Side-chain changes in a nanobody directed at a Comamonadaceae peptidase domain

The site posed a problem of mixed chemistry. Aromatic and aliphatic side chains lay close to acidic and basic ones, so a binder had to cover nonpolar surface while leaving charged and polar groups with suitable partners. The target was a peptidase S24/S26A/S26B/S26C domain-containing protein from Comamonadaceae, and the binder was a nanobody. All structures and binding outcomes described here were predicted by computation, and none was measured.

Target sequence: MVMIPTTVPVNRYTFALRVQGDSMEPRFTEGMLLIVEPELDPQPGDYVIVKNGSEETTFKQLIKDGADWYLKPLNPRYPIRALGKDTIVGVVRGVTEQFR

Starting nanobody: QVKLQESGGGLVQPGGSLRLSCASSVPTSSLIFMGWYRQAPGKQRELVAGIVLLGETVYADSVKGRFTISRDDAKNTVFLQMNSLTTEDTAVYYCNALGRIGVRKQEYWGQGTQVTVSS

Structure prediction before any mutation:
């Protein structure tokens, strides 16, 4: 069971995910736990969890440009991509570190 | 048109078991959350169990240890295994799902299936 800090709002669908890889560096590093809220409607600038057609789960920043939505990785080595048909699983509301 | 179709309800004696199924007309791999709510006569509808797309589950305290939710994306179905049933579990059980089109959430409900626990 993953403990969720009491200062982050918790709803019936709130869950935690562990960061894997380096696409969210330097802000979020491998091993961090992300608190995800599926029921919250995403807004421009939110950090979101997305699932693509290949069943891959990624962490991105949601950007709006005009009427179009884009997914921006925080690590500039990775490209910005259109939201397309990817599914936004939820909005990231907080982060915590797992201590050994 | 998204449809959730429940099955598996019925009459069972205290201590018995039932397995509810909810079949989805869209791929369950595209649904963020699937779960079960129940409503007994004169009471508010309450969450019984839920499972998010990435596998984490949630249960009402009153059913922990007795009920198990699972999903089978190959069958586009979510299941609720209900064991050690008591008369307090008598209710209409509703399948519920949360999806998303673009940035807008979409919520879906089944018609409900009656579970009656009676000696």
């Amino acid at each position: 069971m993953v403990m969720i800090p009491t200062t982050v709002p918790v709803n019936r669908y709130t869950f935690a995910l562990r960061v894997q890889g380096d696409s969210m560096e330097p802000r979020f590093t491998e091993g961090m736990l992300l608190i995800v809220e599926p029921e919250l409607d995403p807004q421009p600038g939110d950090y979101v969890i997305v699932k693509n057609g290949s069943e891959e789960t990624t962490f991105k920043q949601l950007i709006k440009d005009g009427a179009d939505w884009y997914l921006k990785p925080l690590n500039p080595r990775y490209p910005i991509r259109a939201l397309g048909k990817d599914t936004i699983v939820g909005v990231v509301r907080g982060v915590t570190e797992q201590f050994r | 048109q998204v449809k959730l179709q429940e099955s598996g309800g019925g009459l069972v004696q205290p201590g018995g078991s039932l397995r509810l199924s909810c079949a989805s007309s869209v791929p369950t791999s595209s649904l963020i959350f699937m779960g079960w709510y129940r409503q007994a006569p004169g009471k508010q509808r309450e969450l019984v169990a839920g499972i998010v797309l990435l596998g984490e589950t949630v249960y009402a305290d009153s059913v922990k240890g007795r009920f198990t939710i699972s999903r089978d994306d190959a069958k586009n179905t979510v299941f609720l295994q209900m064991n050690s049933l008591t008369t307090e579990d008598t209710a209409v059980y509703y399948c519920n799902a949360l999806g998303r089109i673009g940035v807008r959430k979409q919520e879906y409900w089944g018609q409900g299936t009656q579970v009656t626990v009676s000696s």

Residues were numbered sequentially along each chain, without an antibody numbering scheme. In the starting model, the binder's CDR1 lay against target Tyr13, Pro38 and Val89, and CDR2 against target Phe15, Leu17, Lys51 and Thr57. CDR3 reached target Arg12 and Tyr13, the loop from Pro38 to Pro42, and Trp69 and Ile88. Each step altered the binder and compared the variant with the working design, the best one found up to that point.

In step 1, swapping S29T into the starting design did not alter predicted binding. Ser29 in CDR1 only grazed target Glu55, and threonine only grazed target Lys51. A backbone hydrogen bond from binder Lys105 to target Asp41 disappeared without evident cost. The position appeared peripheral, and serine was retained.

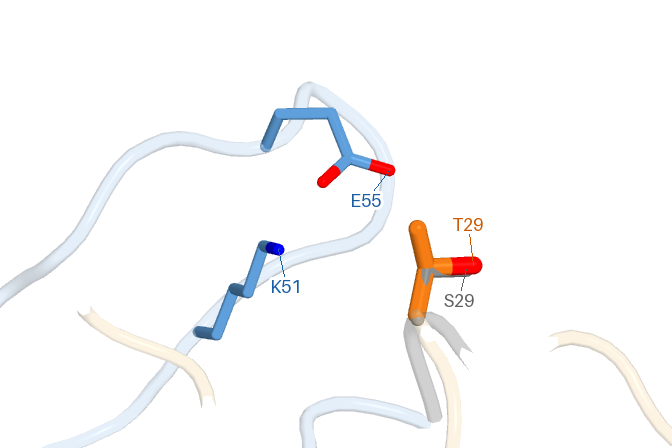
S29T near target Lys51 and Glu55, with the old side chain in gray, the new one in orange and target residues in blue. The close-ups each come from a single predicted structure, whose polar contacts are dashed; the description keeps to bonds found in a majority of the models.

In step 2, the E56V and V103F variant was expected to bind about as well as the working design. Position 56 in CDR2 rested against target Phe15 as either residue. In CDR3, Val103 met target Pro42 and Trp69, and phenylalanine extended this contact to Leu62, Leu83 and Ile88. Binder Arg100 gained a hydrogen bond to the target's Leu40 backbone, while binder Lys105 lost one to the Glu39 backbone. The wider nonpolar contact brought no net gain, and neither change was kept.

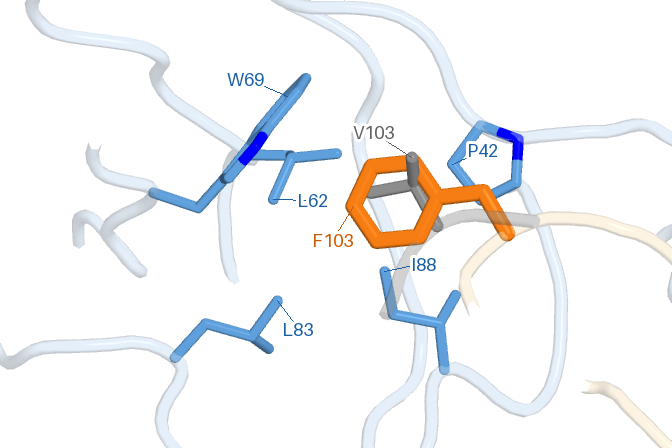
V103F with target Pro42, Leu62, Trp69, Leu83 and Ile88.

In step 3, N96M with V103F gave a weaker predicted binder. The variant could not be placed reliably on the target, so its contacts were unknown. Asn96 in CDR3 had hydrogen-bonded to target Tyr13, a role poorly suited to the longer, nonpolar methionine. Because V103F had been tolerated in step 2, N96M was the likelier cause. Both were discarded.

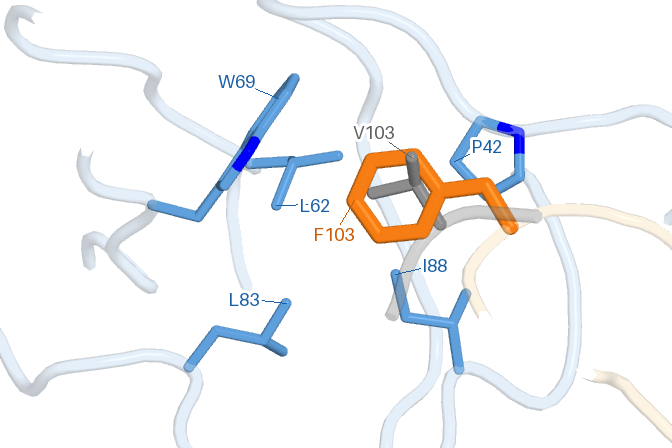
V103F beside target Pro42, Leu62, Trp69, Leu83 and Ile88.

In step 4, I32L and L54S together were predicted to be strongly detrimental, leaving no dependable model of the complex. Ile32 in CDR1 had contacted target Pro38 and Val89, and Leu54 in CDR2 had covered target Phe15, Leu17 and Thr57. Leucine preserved the nonpolar character of position 32, whereas a small, polar serine at 54 would probably leave a hydrophobic patch uncovered. The pair was rejected.

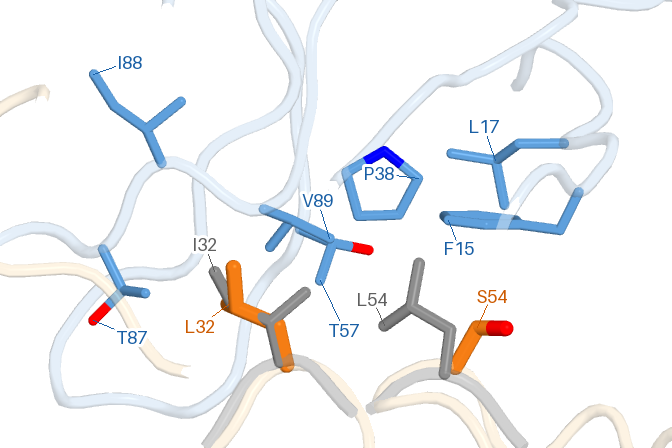
L54S and I32L with target residues including Phe15, Leu17, Pro38, Thr57 and Val89.

In step 5, the binder bearing L54F was modelled to engage the target about as tightly as the working design. Phenylalanine met the same target residues as leucine: Phe15, Leu17 and Thr57. The patch apparently accepted either large hydrophobic side chain, with no reward for an aromatic ring. Leucine stayed.

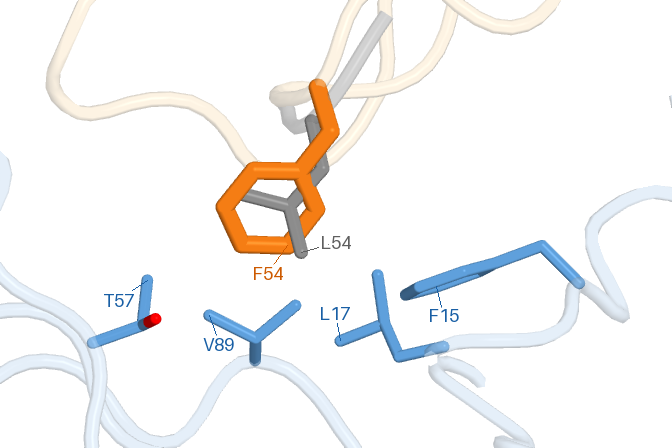
L54F with target Phe15, Leu17, Thr57 and Val89.

In step 6, introducing G99E and G102I into CDR3 boosted predicted binding. Position 99 made no persistent target contact as either residue. Gly102 had only brushed target Leu83 and Ile88, whereas isoleucine settled against target Trp69. Binder Arg100 added contacts with target Pro42 and Thr87, Lys105 exchanged its backbone hydrogen bond to target Asp41 for a salt bridge, and Leu98 left target Pro38. Covering the indole ring and stiffening the loop by replacing glycines could both have helped, but the changes were not tested separately. Both entered the working design.

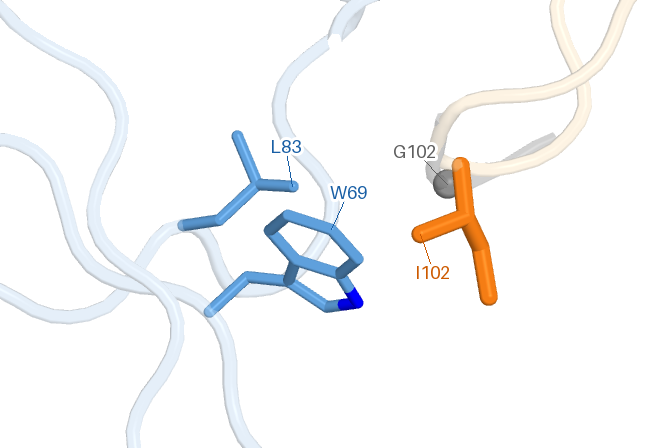
G102I with target Trp69 and Leu83.

In step 7, the R100Y and I102V variant was expected to bind far less tightly, and no reliable complex emerged. Arg100 in CDR3 had hydrogen-bonded to the backbone of target Pro38, Leu40 and Ile88, formed a salt bridge with Asp41, and lain against Pro42, Thr87 and Ile88. Tyrosine could supply neither the charge nor the spread of hydrogen-bond donors. That loss seemed more serious than shortening Ile102 beside target Trp69. Neither change was adopted.

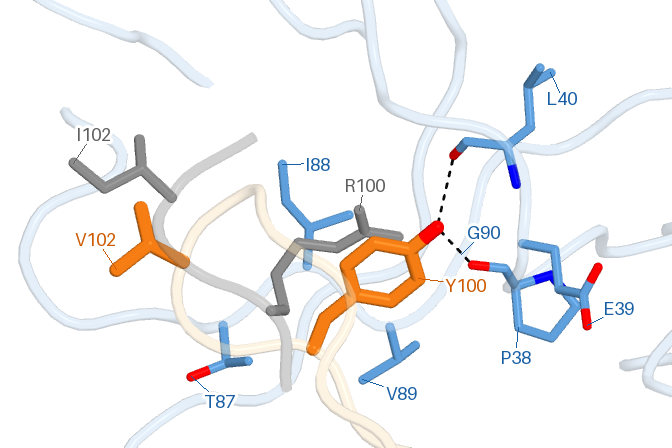
R100Y and I102V with target Pro38 to Leu40 and Thr87 to Gly90.

In step 8, V52N with R100L produced a much weaker predicted binder whose position on the target was uncertain. Val52 in CDR2 had contacted target Phe15, a ring less suited to a polar amide. Leucine at 100 retained hydrocarbon bulk but offered nothing to the target's backbone carbonyls or to Asp41. Either change could have contributed, and both were dropped.

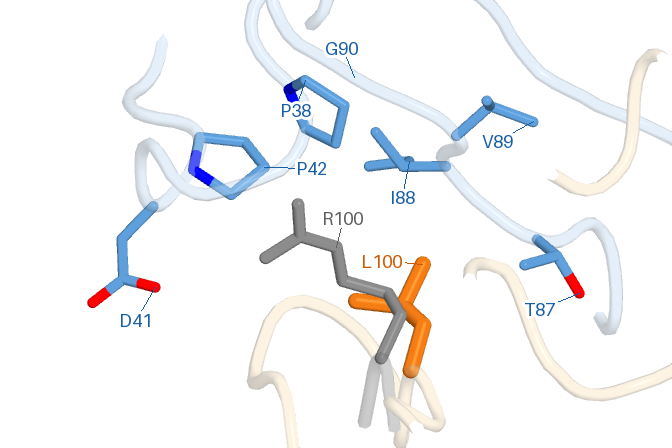
R100L with target residues including Pro38, Asp41, Pro42 and Ile88.

In step 9, L98Q and R100Y were predicted to be highly detrimental, again without a trustworthy bound structure. Leu98 in CDR3 had rested against target Tyr13 and Glu39, and glutamine made this position polar. The result resembled step 7, pointing to the shared loss of binder Arg100 and leaving the effect of L98Q unresolved. The working design was unchanged.

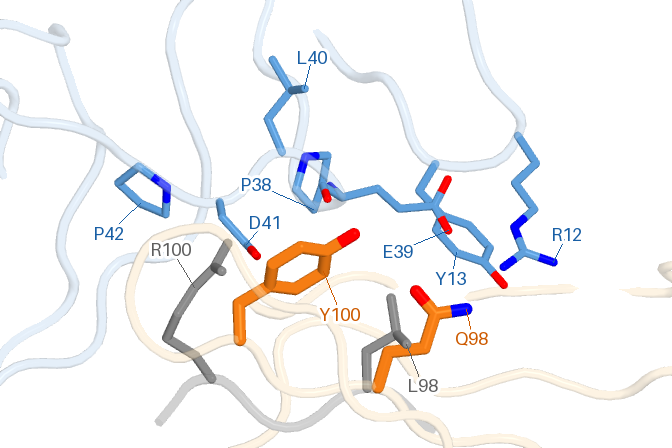
R100Y and L98Q laid onto the earlier design's pose, with target Arg12, Tyr13 and Pro38 to Pro42.

In step 10, the binder bearing I102T and V103P was computed to engage the target less tightly. Thr102 kept the contact with target Trp69 and added Leu83, while Pro103 kept Trp69 but lost Pro42. Binder Arg100 also lost contact with target Pro42 and Thr87, and Leu98 with Glu39. New contacts from binder Leu54 to target Lys51 and from the Lys105 backbone to target Asp41 did not compensate. Proline may have distorted CDR3, or threonine may have suited the nonpolar patch less well. Both were set aside.

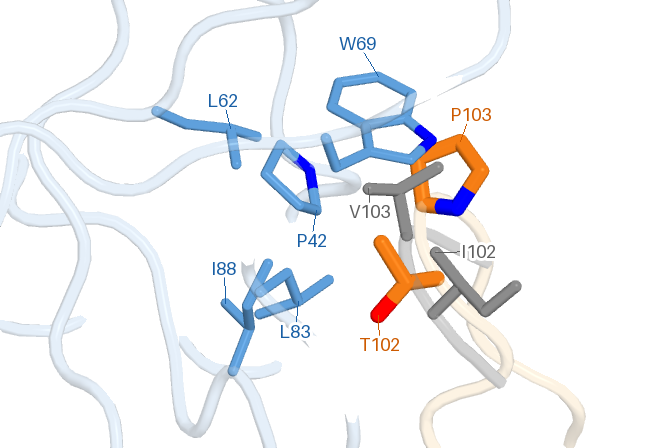
V103P and I102T with target Pro42, Leu62, Trp69, Leu83 and Ile88.

In step 11, substituting L54M and R100K severely impaired predicted binding, and the complex could not be modelled with confidence. Methionine remained hydrophobic at a position that now contacted target Val89 as well as Phe15, Leu17 and Thr57. Lysine kept the charge at 100, but its compact ammonium group probably could not span the acceptors reached by arginine's broad guanidinium. Charge alone thus seemed insufficient, although L54M could not be excluded as a cause. Neither was kept.

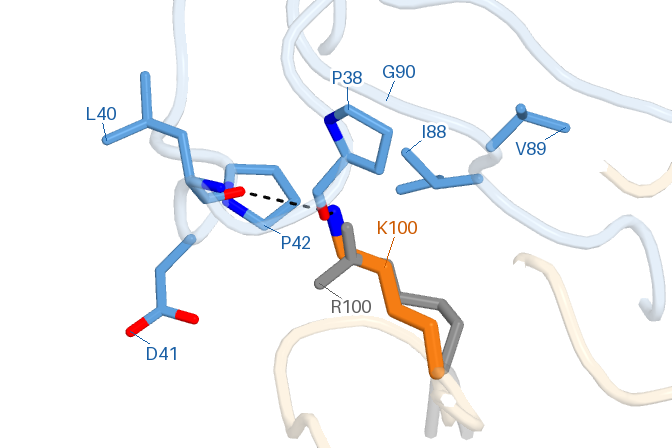
R100K with target residues including Pro38, Leu40, Asp41 and Ile88.

In step 12, the F33A variant was expected to bind more tightly than the working design. Alanine in CDR1 still touched target Tyr13, as phenylalanine had. Binder Gly35 gained a backbone hydrogen bond to Tyr13, and framework Tyr37 gained close contact with target Arg12 and Tyr13. Removing the ring plausibly let the tyrosine sit deeper against the nanobody. This outweighed lost contacts from binder Leu98 and Lys105 to target Glu39 and from Arg100 to target Thr87. F33A was carried forward.

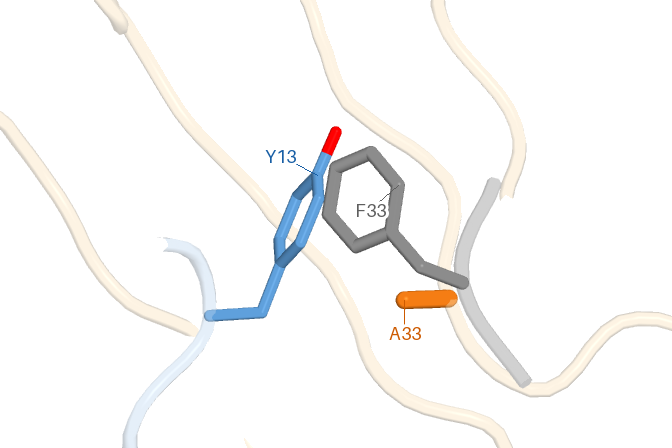
F33A with target Tyr13.

In step 13, A33G with V103P yielded a weaker predicted binder. Glycine lost the contact with target Tyr13, and the new Gly35 and Tyr37 interactions from step 12 disappeared, although binder Val58 now met Tyr13. Pro103 still touched target Pro42 and Trp69, as valine had. The alanine methyl group may have helped seat Tyr13, but V103P had also accompanied the decline in step 10, so the cause remained ambiguous. Both were rejected.

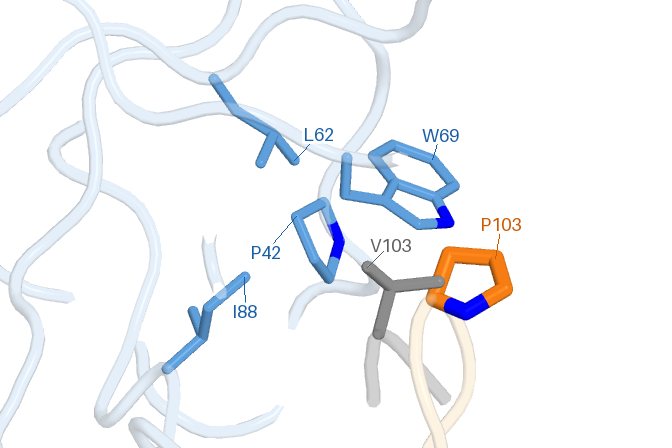
V103P with target Pro42, Leu62, Trp69 and Ile88.

In step 14, L53Q and N96W were predicted to be detrimental. Gln53 in CDR2 lay against target Lys51, as leucine had. Trp96 replaced the hydrogen bond to target Tyr13 with nonpolar contact. The Gly35 and Tyr37 interactions from step 12 were lost, while binder Leu47 met target Arg12 and Val58 met both Arg12 and Tyr13. Together with step 3, this suggested that a large residue at 96 crowded Tyr13, though neither step isolated the effect. The pair was not retained.

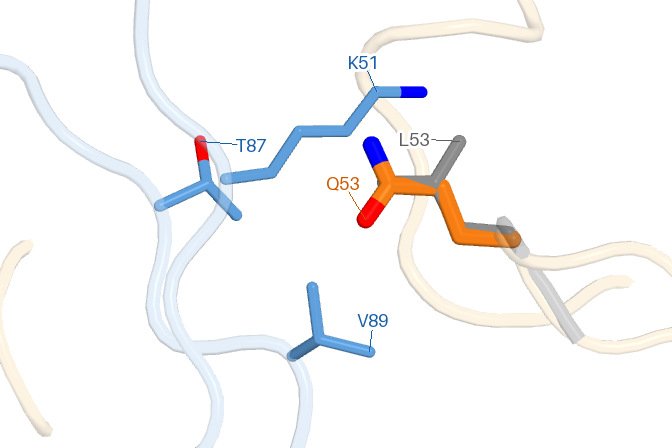
L53Q with target Lys51, Thr87 and Val89.

In step 15, the binder bearing V52T and L53A was modelled to hold the target about as tightly as the working design. Threonine, similar in shape to valine, preserved the contact with target Phe15. Position 53 moved from target Lys51 to Val89, while binder Ser29 gained a backbone hydrogen bond to Lys51 and Leu47 reached target Arg12. This part of CDR2 appeared adaptable, and the working design stood.

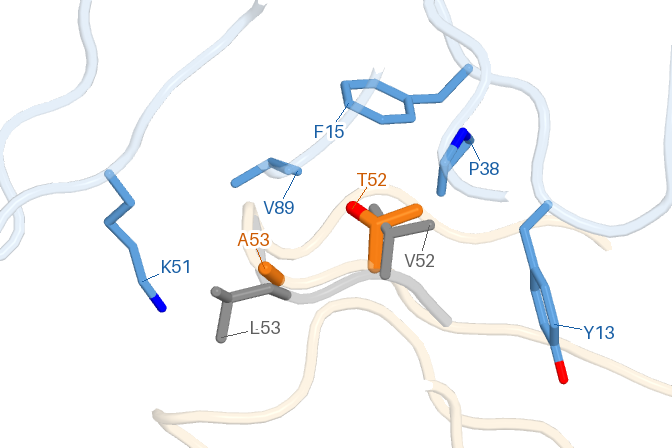
V52T and L53A with target Tyr13, Phe15, Pro38, Lys51 and Val89.

In step 16, swapping in I32L and R104V left predicted binding essentially unchanged. Position 32 exchanged target Pro38 for Val89, remaining on nonpolar surface. Position 104 in CDR3 only skimmed target Asp41 as either residue, so its charge seemed dispensable. The Gly35 and Tyr37 interactions from step 12 were again lost, here without net cost. Neither change was kept, but the tolerance of I32L pointed to L54S as the main problem in step 4.

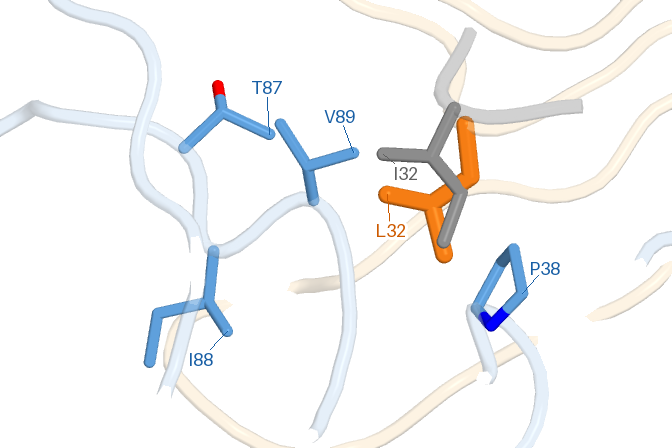
I32L with target Pro38, Thr87, Ile88 and Val89.

In step 17, the I32N variant was expected to bind less tightly. Asparagine gave up isoleucine's contact with target Pro38 and formed hydrogen bonds to the backbone of target Ile88 and Val89. These presumably did not repay the cost of stripping water from the amide and losing nonpolar contact. With leucine tolerated, position 32 appeared to prefer a hydrophobic side chain, and isoleucine remained.

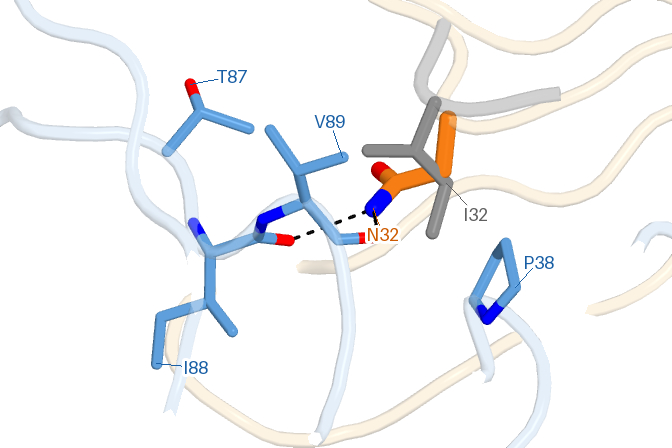
I32N with target Pro38, Thr87, Ile88 and Val89.

In step 18, N96T with Q106G gave a stronger predicted binder. Thr96 only grazed target Tyr13, losing asparagine's hydrogen bond, and position 106 in CDR3 had no lasting target contact as either residue. Binder Leu47 met target Arg12 and Leu98 regained target Glu39, but the Gly35 and Tyr37 interactions from step 12 vanished, and binder Arg71 approached the like-charged target Lys51. The contacts did not explain the gain. They did suggest that the hydrogen bond at 96 was dispensable, making bulk the likelier problem with methionine and tryptophan. Both changes were carried forward.

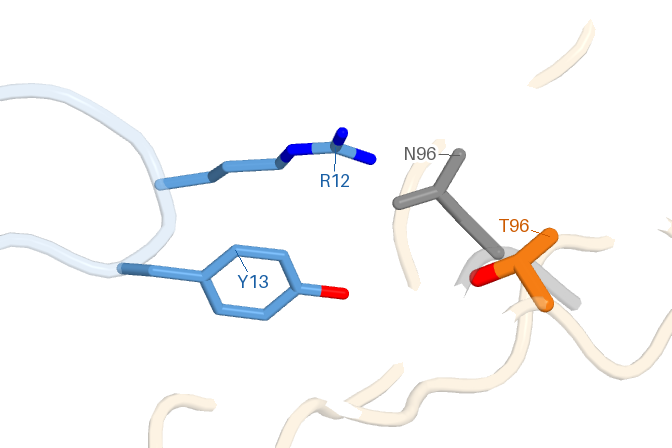
N96T with target Arg12 and Tyr13.

In step 19, R100L and E107D were predicted to be strongly detrimental, and no credible bound arrangement was found. Leucine again removed the bonds from position 100 to the target backbone and Asp41. Glu107 in CDR3 had formed a salt bridge with target Arg12, and aspartate kept the charge with less reach. As in step 8, losing arginine was the probable main cause. Both were discarded.

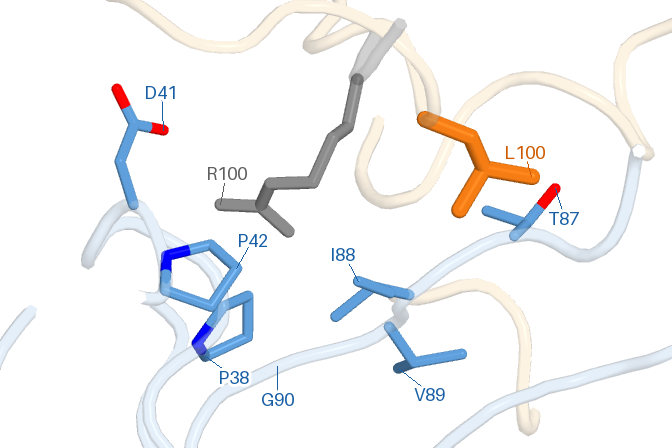
R100L laid onto the earlier design's pose, with target residues including Pro38, Asp41, Pro42 and Ile88.

The best design overall was the one from step 18, carrying F33A, N96T, G99E, G102I and Q106G. It was predicted to bind far better than the starting nanobody, and its interface was modelled with confidence.

Final nanobody: QVKLQESGGGLVQPGGSLRLSCASSVPTSSLIAMGWYRQAPGKQRELVAGIVLLGETVYADSVKGRFTISRDDAKNTVFLQMNSLTTEDTAVYYCTALERIIVRKGEYWGQGTQVTVSS

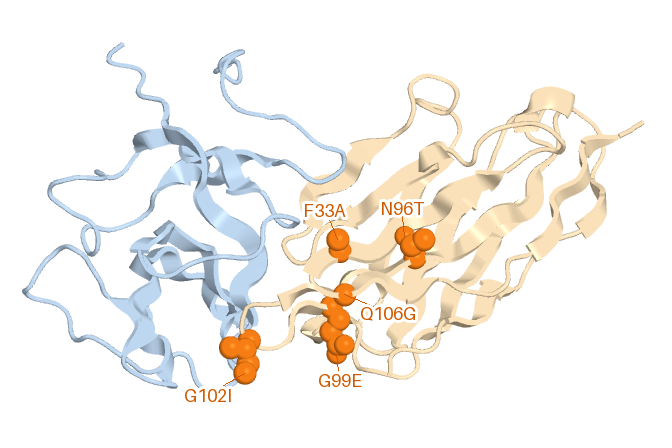
The final complex, with the target in pale blue, the binder in pale orange and side chains that differ from the start as orange spheres.

The predictions most consistently favored arginine at binder position 100, where it bridged target Asp41 and the backbone of Pro38, Leu40 and Ile88. Every variant with tyrosine, leucine or lysine there fared far worse, although each carried a second change. Nearby, the predictions favored aliphatic residues at binder 102 and 103 against target Trp69 and Pro42. The best model also retained binder Lys105 along target Glu39 and Asp41, and Glu107 and Tyr37 paired with target Arg12, though their individual importance was not established.

Around target Tyr13, the predictions favored small side chains, with alanine at binder 33 and threonine at 96, flanked by Val52, Val58 and Leu98. They also favored a large hydrophobic residue at binder 54 over target Phe15, and an aliphatic one at 32. Binder positions 29, 53, 56 and 104 appeared tolerant of the changes that left predicted binding level. The clearest things to avoid were loss of Arg100, a polar residue at 32 and bulk at 33. Less certainly, the predictions also disfavored serine at 54, large residues at 96, glycine at 33 and proline at 103.